The target is the rRNA maturation RNase YbeY from Candidatus Chisholmbacteria.

Target sequence: MVKIVIRAEARFPVNRDRVRGAVGKVVDEYGVKEAVVNVIVVGKRQMAKLNRQWLGREGATDVLSFPLEDVESRESSQAGFVYPPDLPLMLGDVVVCWPEAIKQAAERNVLVDDEVAMLVEHGLRHLLGEHHD

Starting nanobody, numbered sequentially along its chain: EVQLQASGGGLVQPGGSLRLSCAASGIIVSNAIMSWYRQAPGKQREVVATILIGRATLYQDSVEGRFTISRDMAKNTVYLQMNSLKPEDTAVYFCNADGYEGDHEEYWGQGTQVTVSS

Co-folded model of the target and the binder:
């Protein structure tokens, strides 16, 4: 079972069903059966702060992904390490900037809900370690 | 009203350990981005560790492997476990909360002094 936790301020009218659908699509593509995915929707100030403090970049960006260290350990074939058998896989945090999603939706002439879904998919693929061509 | 009470500082010898606590009221620690900052004399305040809403943790390079940020949701408290302390870790440490729903401001606790010296 994949548990999806969505956190957004009331001023960001996130379509939660669309986000759950986007997460479901990606986890199905990767064959993930049990996991916890956190999707956090933030404003421009918080995104810019995270981007500068932790990635050394200026300004807000559209999406950031922060993996949990244990996800990579569970996916490796490391001998001698035992993961607790009943704990779900904690994939990490996908952080989406609402104002940047609106801007990008307008630039691409698509619905905001569809742009947010695409950003969530991109961020989640990053957490799952997908290499893009 | 949001209040953050930082405590647990003190004087320790190099190689020692301290655990800082940030007890929060008026905000739920799992609904905010919680961070520890520090400020050494004559220097700008710098972020040391952050725990995101979904539990991902981030550390300044100089403390990674030595410091651990965590939270206890039953106590509504954020911790900074500081091991293998060095004189360069001497600073006033501050707790910060950011991103609480309905209020877009950062909240700061009072600092707690950490001194690492022989």
């Amino acid at each position: 079972m994949v548990k999806i936790v969505i956190r957004a301020e009331a001023r960001f009218p996130v379509n939660r069903d669309r986000v759950r659908g986007a997460v479901g699509k990606v986890v199905d593509e990767y064959g993930v059966k049990e996991a916890v995915v956190n999707v956090i929707v933030v404003g421009k100030r918080q995104m810019a702060k995270l981007n500068r403090q932790w990635l050394g970049r200026e300004g807000a960006t559209d999406v950031l992904s922060f993996p949990l260290e244990d996800v990579e350990s569970r996916e490796s074939s490391q001998a001698g390490f035992v993961y607790p058998p009943d704990l779900p896989l904690m994939l990490g945090d996908v952080v989406v900037c609402w104002p940047e999603a609106i801007k990008q939706a307008a630039e691409r002439n698509v619905l905001v809900d569809d742009e947010v879904a695409m950003l969530v998919e991109h961020g989640l693929r990053h957490l799952l370690g997908e290499h893009h061509d | 009203e949001v209040q953050l009470q930082a405590s647990g500082g003190g004087l320790v010898q190099p190689g020692g350990s301290l655990r800082l606590s940030c007890a929060a009221s008026g905000i739920i620690v799992s609904n905010a981005i919680m961070s520890w900052y520090r400020q050494a004399p004559g220097k700008q305040r710098e972020v040391v560790a952050t725990i995101l809403i979904g539990r991902a943790t981030l550390y300044q390079d100089s403390v990674e492997g030595r410091f651990t940020i965590s939270r206890d949701m039953a106590k509504n408290t954020v911790y900074l476990q500081m091991n293998s302390l060095k004189p360069e870790d001497t600073a006033v440490y501050f707790c910060n909360a950011d991103g609480y729903e309905g209020d877009h401001e950062e909240y700061w606790g009072q600092g707690t002094q950490v001194t690492v010296s022989s």

All structures and effects on binding described here are computed predictions, not laboratory measurements.

## Trial 1: positions 55 and 99

Introduced into the starting binder, Arg55→Leu/Gly99→Asn is a predicted setback for binding. In CDR2, Arg55 only grazes the target, whereas leucine rests against target Leu68 and Met90 and makes a backbone hydrogen bond to Asp93. In CDR3, the Asn99 backbone bonds to target Gln46. Binder Gly54 loses its bond to target Asn38, but the contacts do not clearly explain the setback. The starting design remains the current lead.

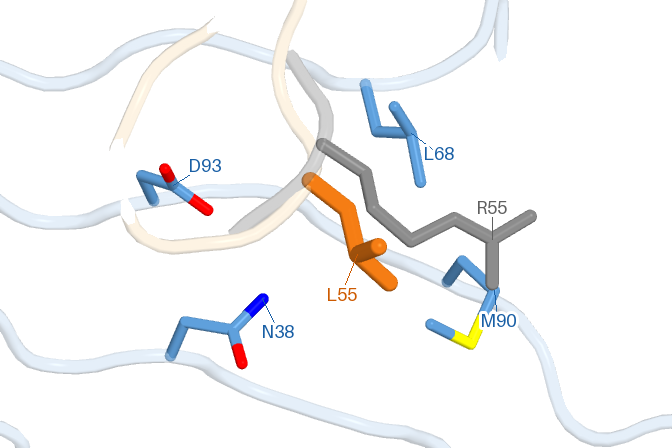
Arg55→Leu, with the old side chain in gray, the new one in orange, and target Asn38, Leu68, Met90 and Asp93 in blue. Dashes in these pictures mark polar contacts in a single prediction; the text follows the consensus of the predictions, so the two can differ.

## Trial 2: positions 101 and 104

When Glu101→Ile/His104→Tyr is applied, binding is expected to weaken. Both mutations lie in CDR3. Ile101 reaches target Arg7, where glutamate has no steady contact. Tyr104 trades histidine's hydrogen bond and packing with target Glu9 for contacts with Arg11 and Arg45. Losing Glu9, or removing an acid near several arginines, may outweigh the additions.

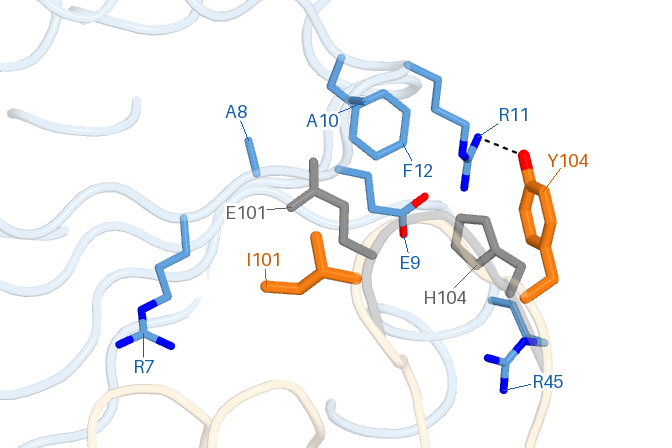
Glu101→Ile/His104→Tyr, shown with target Arg7, Glu9, Arg11 and Arg45.

## Trial 3: positions 54 and 100

For Gly54→Glu/Tyr100→Arg, the predicted verdict is a large loss. Glu54 forms a salt bridge with target Arg7, but glycine's backbone hydrogen bonds to target Asn38 and Asp93 disappear. Arg100 exchanges tyrosine's faint contact with target Glu9 for a backbone bond to Arg45. CDR2 may need glycine's conformational freedom here, and the added positive charge in CDR3 may also hurt.

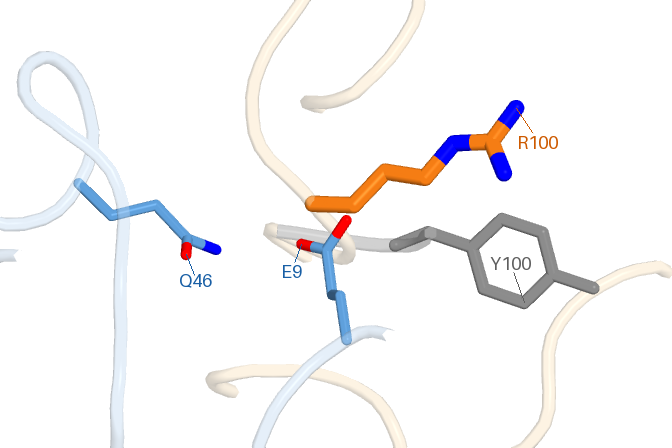
Tyr100→Arg near target Glu9 and Gln46, with the old binder overlaid on the new pose.

## Trial 4: positions 55 and 98

The modelled effect of Arg55→Tyr/Asp98→Trp on binding is strongly detrimental. Position 55 stays marginal. Asp98 in CDR3 forms salt bridges with target Arg45 and Lys49, while tryptophan lies against those residues and Gln46 without offering a countercharge. The lost charge pairing is the likelier cause.

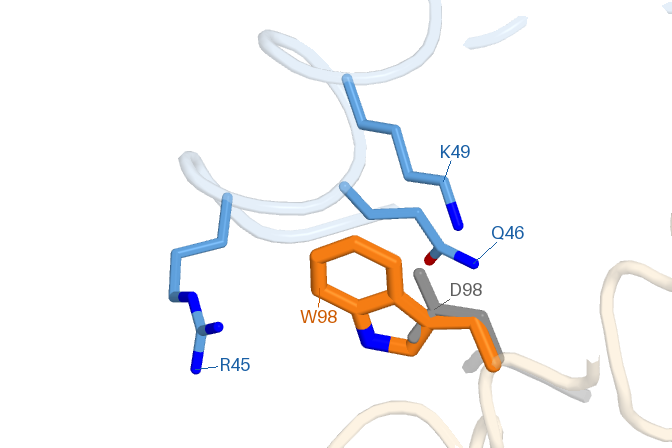
Asp98→Trp beside target Arg45, Gln46 and Lys49.

## Trial 5: positions 58 and 104

If Leu58→Asn/His104→Asp is introduced, binding is predicted to weaken sharply. Leu58 in CDR2 touches the rings of target Trp54 and Phe66, and polar asparagine keeps only Trp54. Asp104 leaves target Glu9 for a salt bridge with Arg45, and binder Gly54 loses its bond to target Asn38. Poorer coverage of the aromatic patch plausibly contributes.

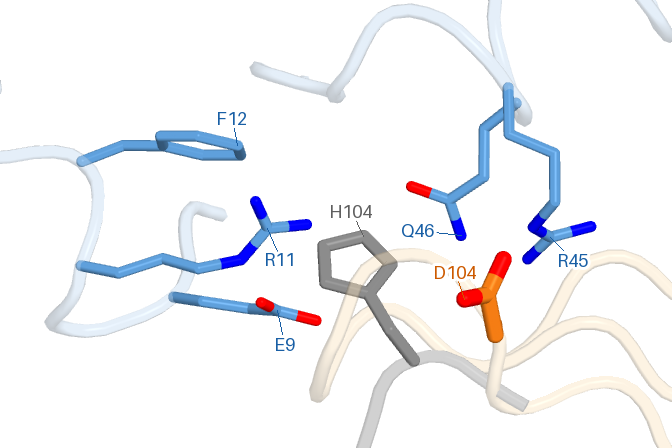
His104→Asp, shown with target Glu9, Arg11 and Arg45.

## Trial 6: positions 53 and 56

In this binder, Ile53→Gln/Ala56→Gly is a major setback for computed binding. Gln53 keeps isoleucine's contacts with target Arg7 and Ile40 and adds a backbone bond to Arg7. Gly56 gains a backbone bond to target Asp93 but gives up alanine's packing against Phe66 and Asp93. The new hydrogen bonds seem a poor exchange for nonpolar surface in CDR2.

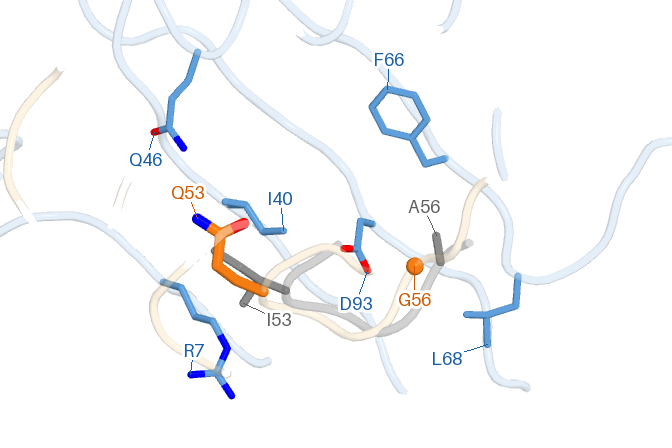
Ile53→Gln/Ala56→Gly, shown with target Arg7, Ile40, Phe66 and Asp93.

## Trial 7: positions 53 and 100

When Ile53→Pro/Tyr100→Leu is applied, binding is expected to strengthen. Proline preserves the packing against target Arg7 and Ile40 and may stiffen CDR2. Where tyrosine only brushes target Glu9, Leu100 makes a backbone-to-backbone hydrogen bond with it and reaches the hydrophobic Ile40. The binder's Ala56 backbone gains a bond to target Asp93, while Gly54 loses its bond to target Asn38. Either mutation could supply the gain, and both are carried into the current lead.

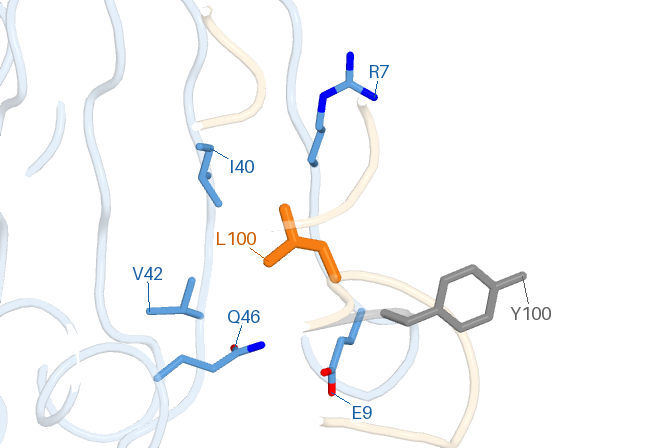
Tyr100→Leu among target Arg7, Glu9, Ile40, Val42 and Gln46.

## Trial 8: positions 58 and 101

Leu58→Lys/Glu101→Ser comes out as a predicted loss against the current lead. Lysine retains leucine's contacts with target Trp54 and Phe66, and serine, like glutamate, hardly meets target Glu9. The contacts do not explain the result, though placing a charge on a hydrophobic patch may carry a desolvation cost.

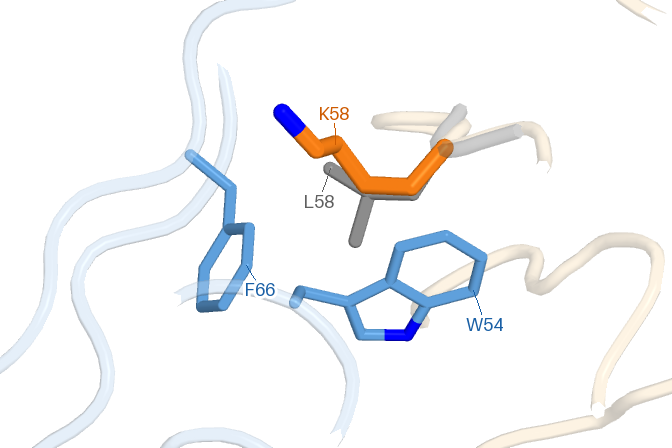
Leu58→Lys beside target Trp54 and Phe66.

## Trial 9: positions 99 and 101

The computed effect of Gly99→Ala/Glu101→Ser on binding is neutral. In the current lead, the Gly99 backbone bonds to target Gln46, and alanine does the same. Position 101 stays peripheral. Serine's apparent harmlessness here points toward Lys58 as the liability in the previous trial. Neither mutation is kept.

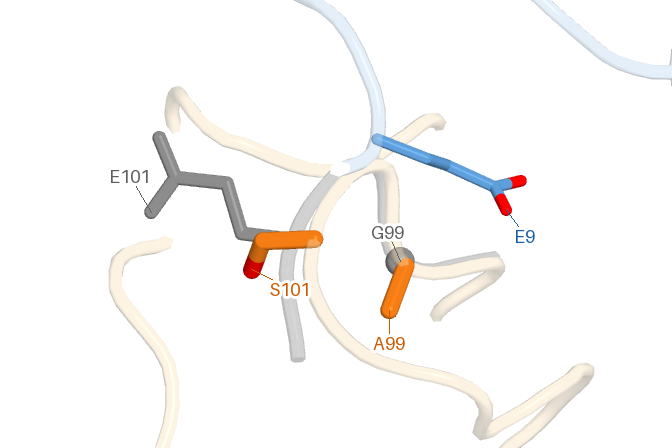
Gly99→Ala/Glu101→Ser, shown with target Glu9.

## Trial 10: positions 33 and 53

If Ile33→Leu/Pro53→Ala is introduced, predicted binding falls steeply. Leu33 in CDR1 keeps the contact with target Leu50 and adds Gln46. Ala53 bonds to target Arg7 through its backbone but loses proline's packing against Arg7 and Ile40. Binder Arg71 also ends up near target Arg7. Lost packing and charge repulsion could both contribute, despite a restored bond from Gly54 to target Asn38.

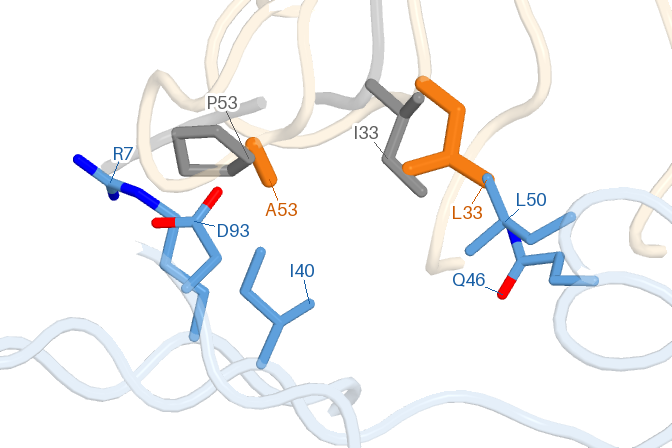
Ile33→Leu/Pro53→Ala, shown with target Arg7, Ile40, Gln46 and Leu50.

## Trial 11: positions 54 and 56

Introduced into the current lead, Gly54→Tyr/Ala56→Ile is a large predicted setback. Tyr54 spreads over target Val36, Asn38 and Met90, and Ile56 meets target Phe66, Leu68 and Asp93. Both positions, however, lose their backbone hydrogen bonds to Asp93. The added bulk probably keeps the CDR2 backbone from approaching that carboxylate.

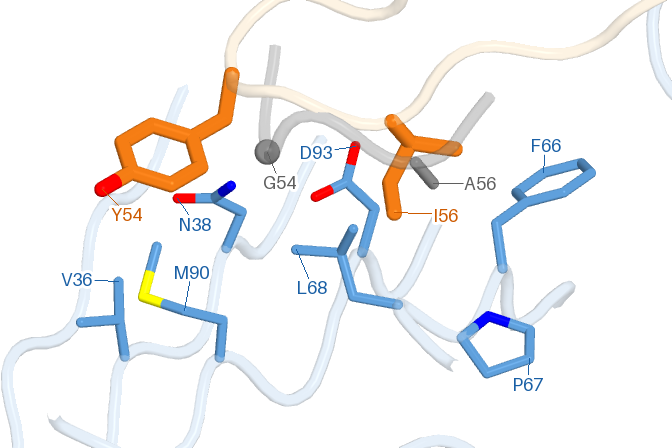
Gly54→Tyr/Ala56→Ile, shown with target Val36, Asn38, Phe66, Leu68, Met90 and Asp93.

## Trial 12: positions 30 and 100

With Ser30→Ala/Leu100→Arg applied, binding is expected to weaken. Position 30 in CDR1 loses its backbone bond to target Arg7. Arg100 keeps neither leucine's bond to target Glu9 nor its packing against Ile40, a poor partner for a charged group. The backbone bond to target Gln46 shifts from binder Gly99 to Asp98. Both mutations shed contacts, so either may be responsible.

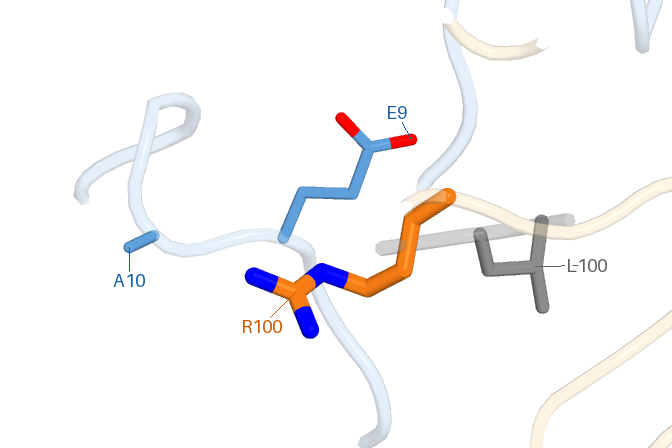
Leu100→Arg near target Glu9 and Ala10, with the old binder overlaid on the new pose.

## Trial 13: positions 99 and 100

For Gly99→Leu/Leu100→Tyr, the modelled verdict is a loss. Leu99 preserves the backbone bond to target Gln46. Tyr100 lies against target Arg7, Ala8 and Ile40 but lacks the bond to Glu9, and binder Asn96 loses its hydrogen bond to target Lys49. Two larger neighbouring side chains may displace CDR3.

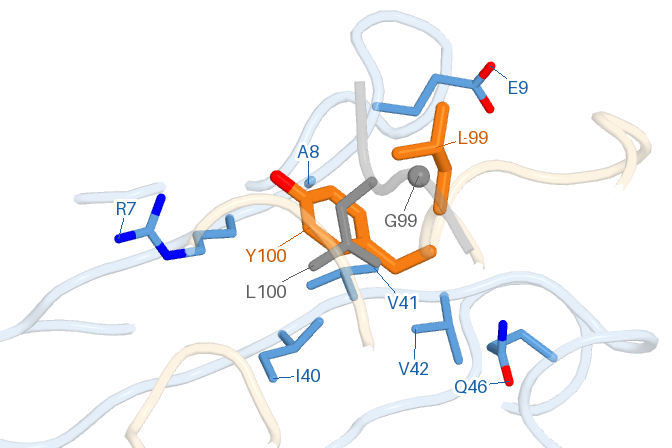
Gly99→Leu/Leu100→Tyr, shown with target Arg7, Ala8, Glu9, Ile40 and Gln46.

## Trial 14: positions 55 and 98

The predicted effect of Arg55→Glu/Asp98→Trp on binding is detrimental. Position 55 remains at the fringe despite its reversed charge. Trp98 again replaces the salt bridges to target Arg45 and Lys49 with packing. Hydrogen bonds from Asp98 to target Gln46 and from Asn96 to target Lys49 also go. Together with trial 4, this suggests that the target's basic helix prefers an acidic partner.

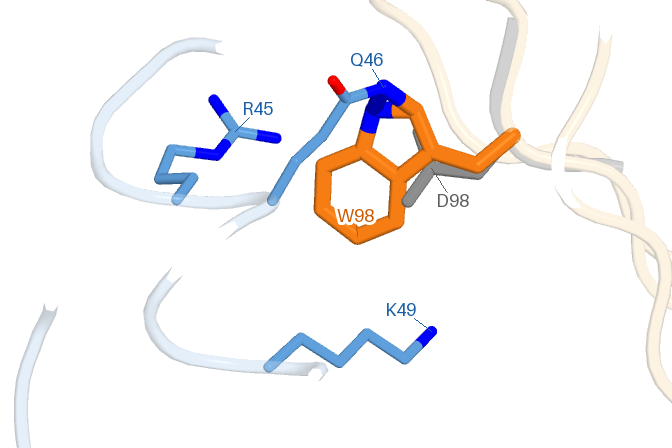
Asp98→Trp, shown with target Arg45, Gln46 and Lys49.

## Trial 15: positions 52 and 98

If Leu52→His/Asp98→Thr is introduced, binding is predicted to weaken greatly. The variant cannot be placed reliably on the target, so its contacts are unknown. In the current lead, Leu52 in CDR2 sits against target Phe66 and Asp93, and Asp98 pairs with the target's basic helix. Replacing both may undermine two anchors at once.

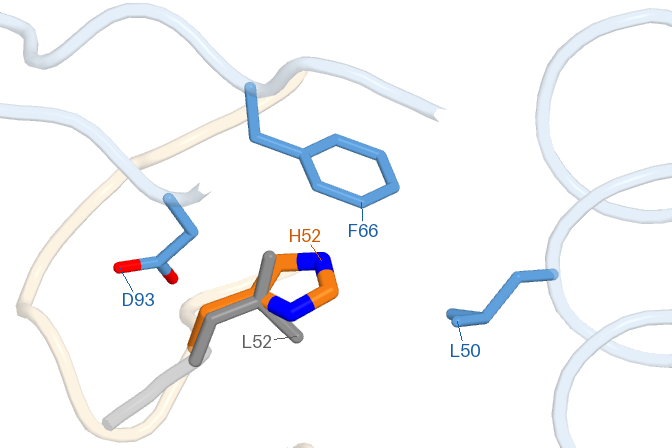
Leu52→His, shown with target Leu50, Phe66 and Asp93.

## Trial 16: positions 55 and 100

Introduced into the current lead, Arg55→Gly/Leu100→Ile is a predicted improvement for binding. Gly55, like arginine, only skims target Leu68 and Asp93. Ile100 gives up the backbone bond to target Glu9, keeps Ile40, and adds packing against Arg7 and Ala8. Tyrosine has the same partners in trial 13, so those contacts alone do not explain the gain. Isoleucine's compact shape may fit better, or glycine may ease the CDR2 turn. Both mutations are kept.

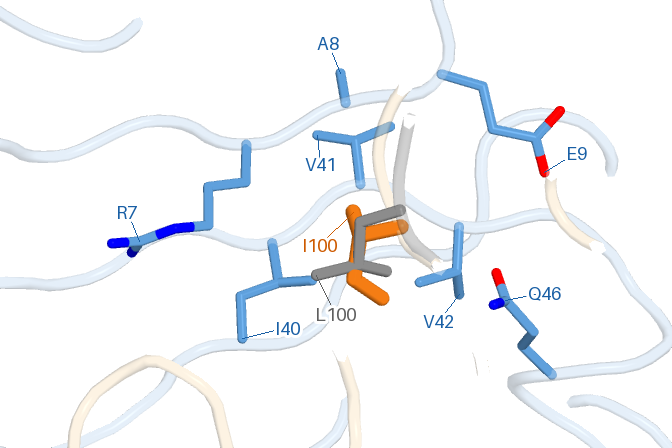
Leu100→Ile, shown with target Arg7, Ala8, Glu9 and Ile40.

## Final design

The best design carries Ile53→Pro/Arg55→Gly/Tyr100→Ile relative to the start. It is predicted to bind far better, with a confidently modelled interface.

Final sequence: EVQLQASGGGLVQPGGSLRLSCAASGIIVSNAIMSWYRQAPGKQREVVATILPGGATLYQDSVEGRFTISRDMAKNTVYLQMNSLKPEDTAVYFCNADGIEGDHEEYWGQGTQVTVSS

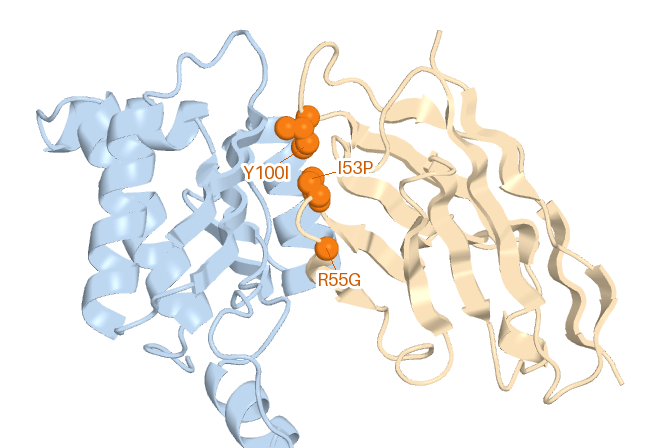
The whole final complex, with the target in pale blue, the binder in pale orange, and side chains that differ from the start as orange spheres.

## What the target wants

Because the mutations come in pairs, preferences at single positions are inferences. The predictions favor compact nonpolar side chains facing target Arg7 and Ile40, namely binder Pro53 and Ile100. They also favor leucines at binder positions 52 and 58, covering the target's Phe66 and Trp54 patch. Small residues, Gly54 and Ala56, appear to let the CDR2 backbone bond to target Asp93, while position 55 needs no side chain.

Opposite target Arg45 and Lys49, the predictions favor an acid at binder position 98, supported by Asn96 and Glu106. Binder Ser30 and Asn31 bond to target Arg7, Ile33 covers target Leu50, and Tyr37, Val47 and Thr50 engage target Gln53 and Trp54, though most of these supporting positions are never varied.

The predictions disfavor designs with bulk at binder positions 54 and 56, polar or charged replacements for Leu52 or Leu58, alanine or glutamine at 53, arginine at 100, or loss of the charge at 98. Extra contacts alone are a poor guide, especially when they cost an existing salt bridge or the backbone bonds to target Asp93.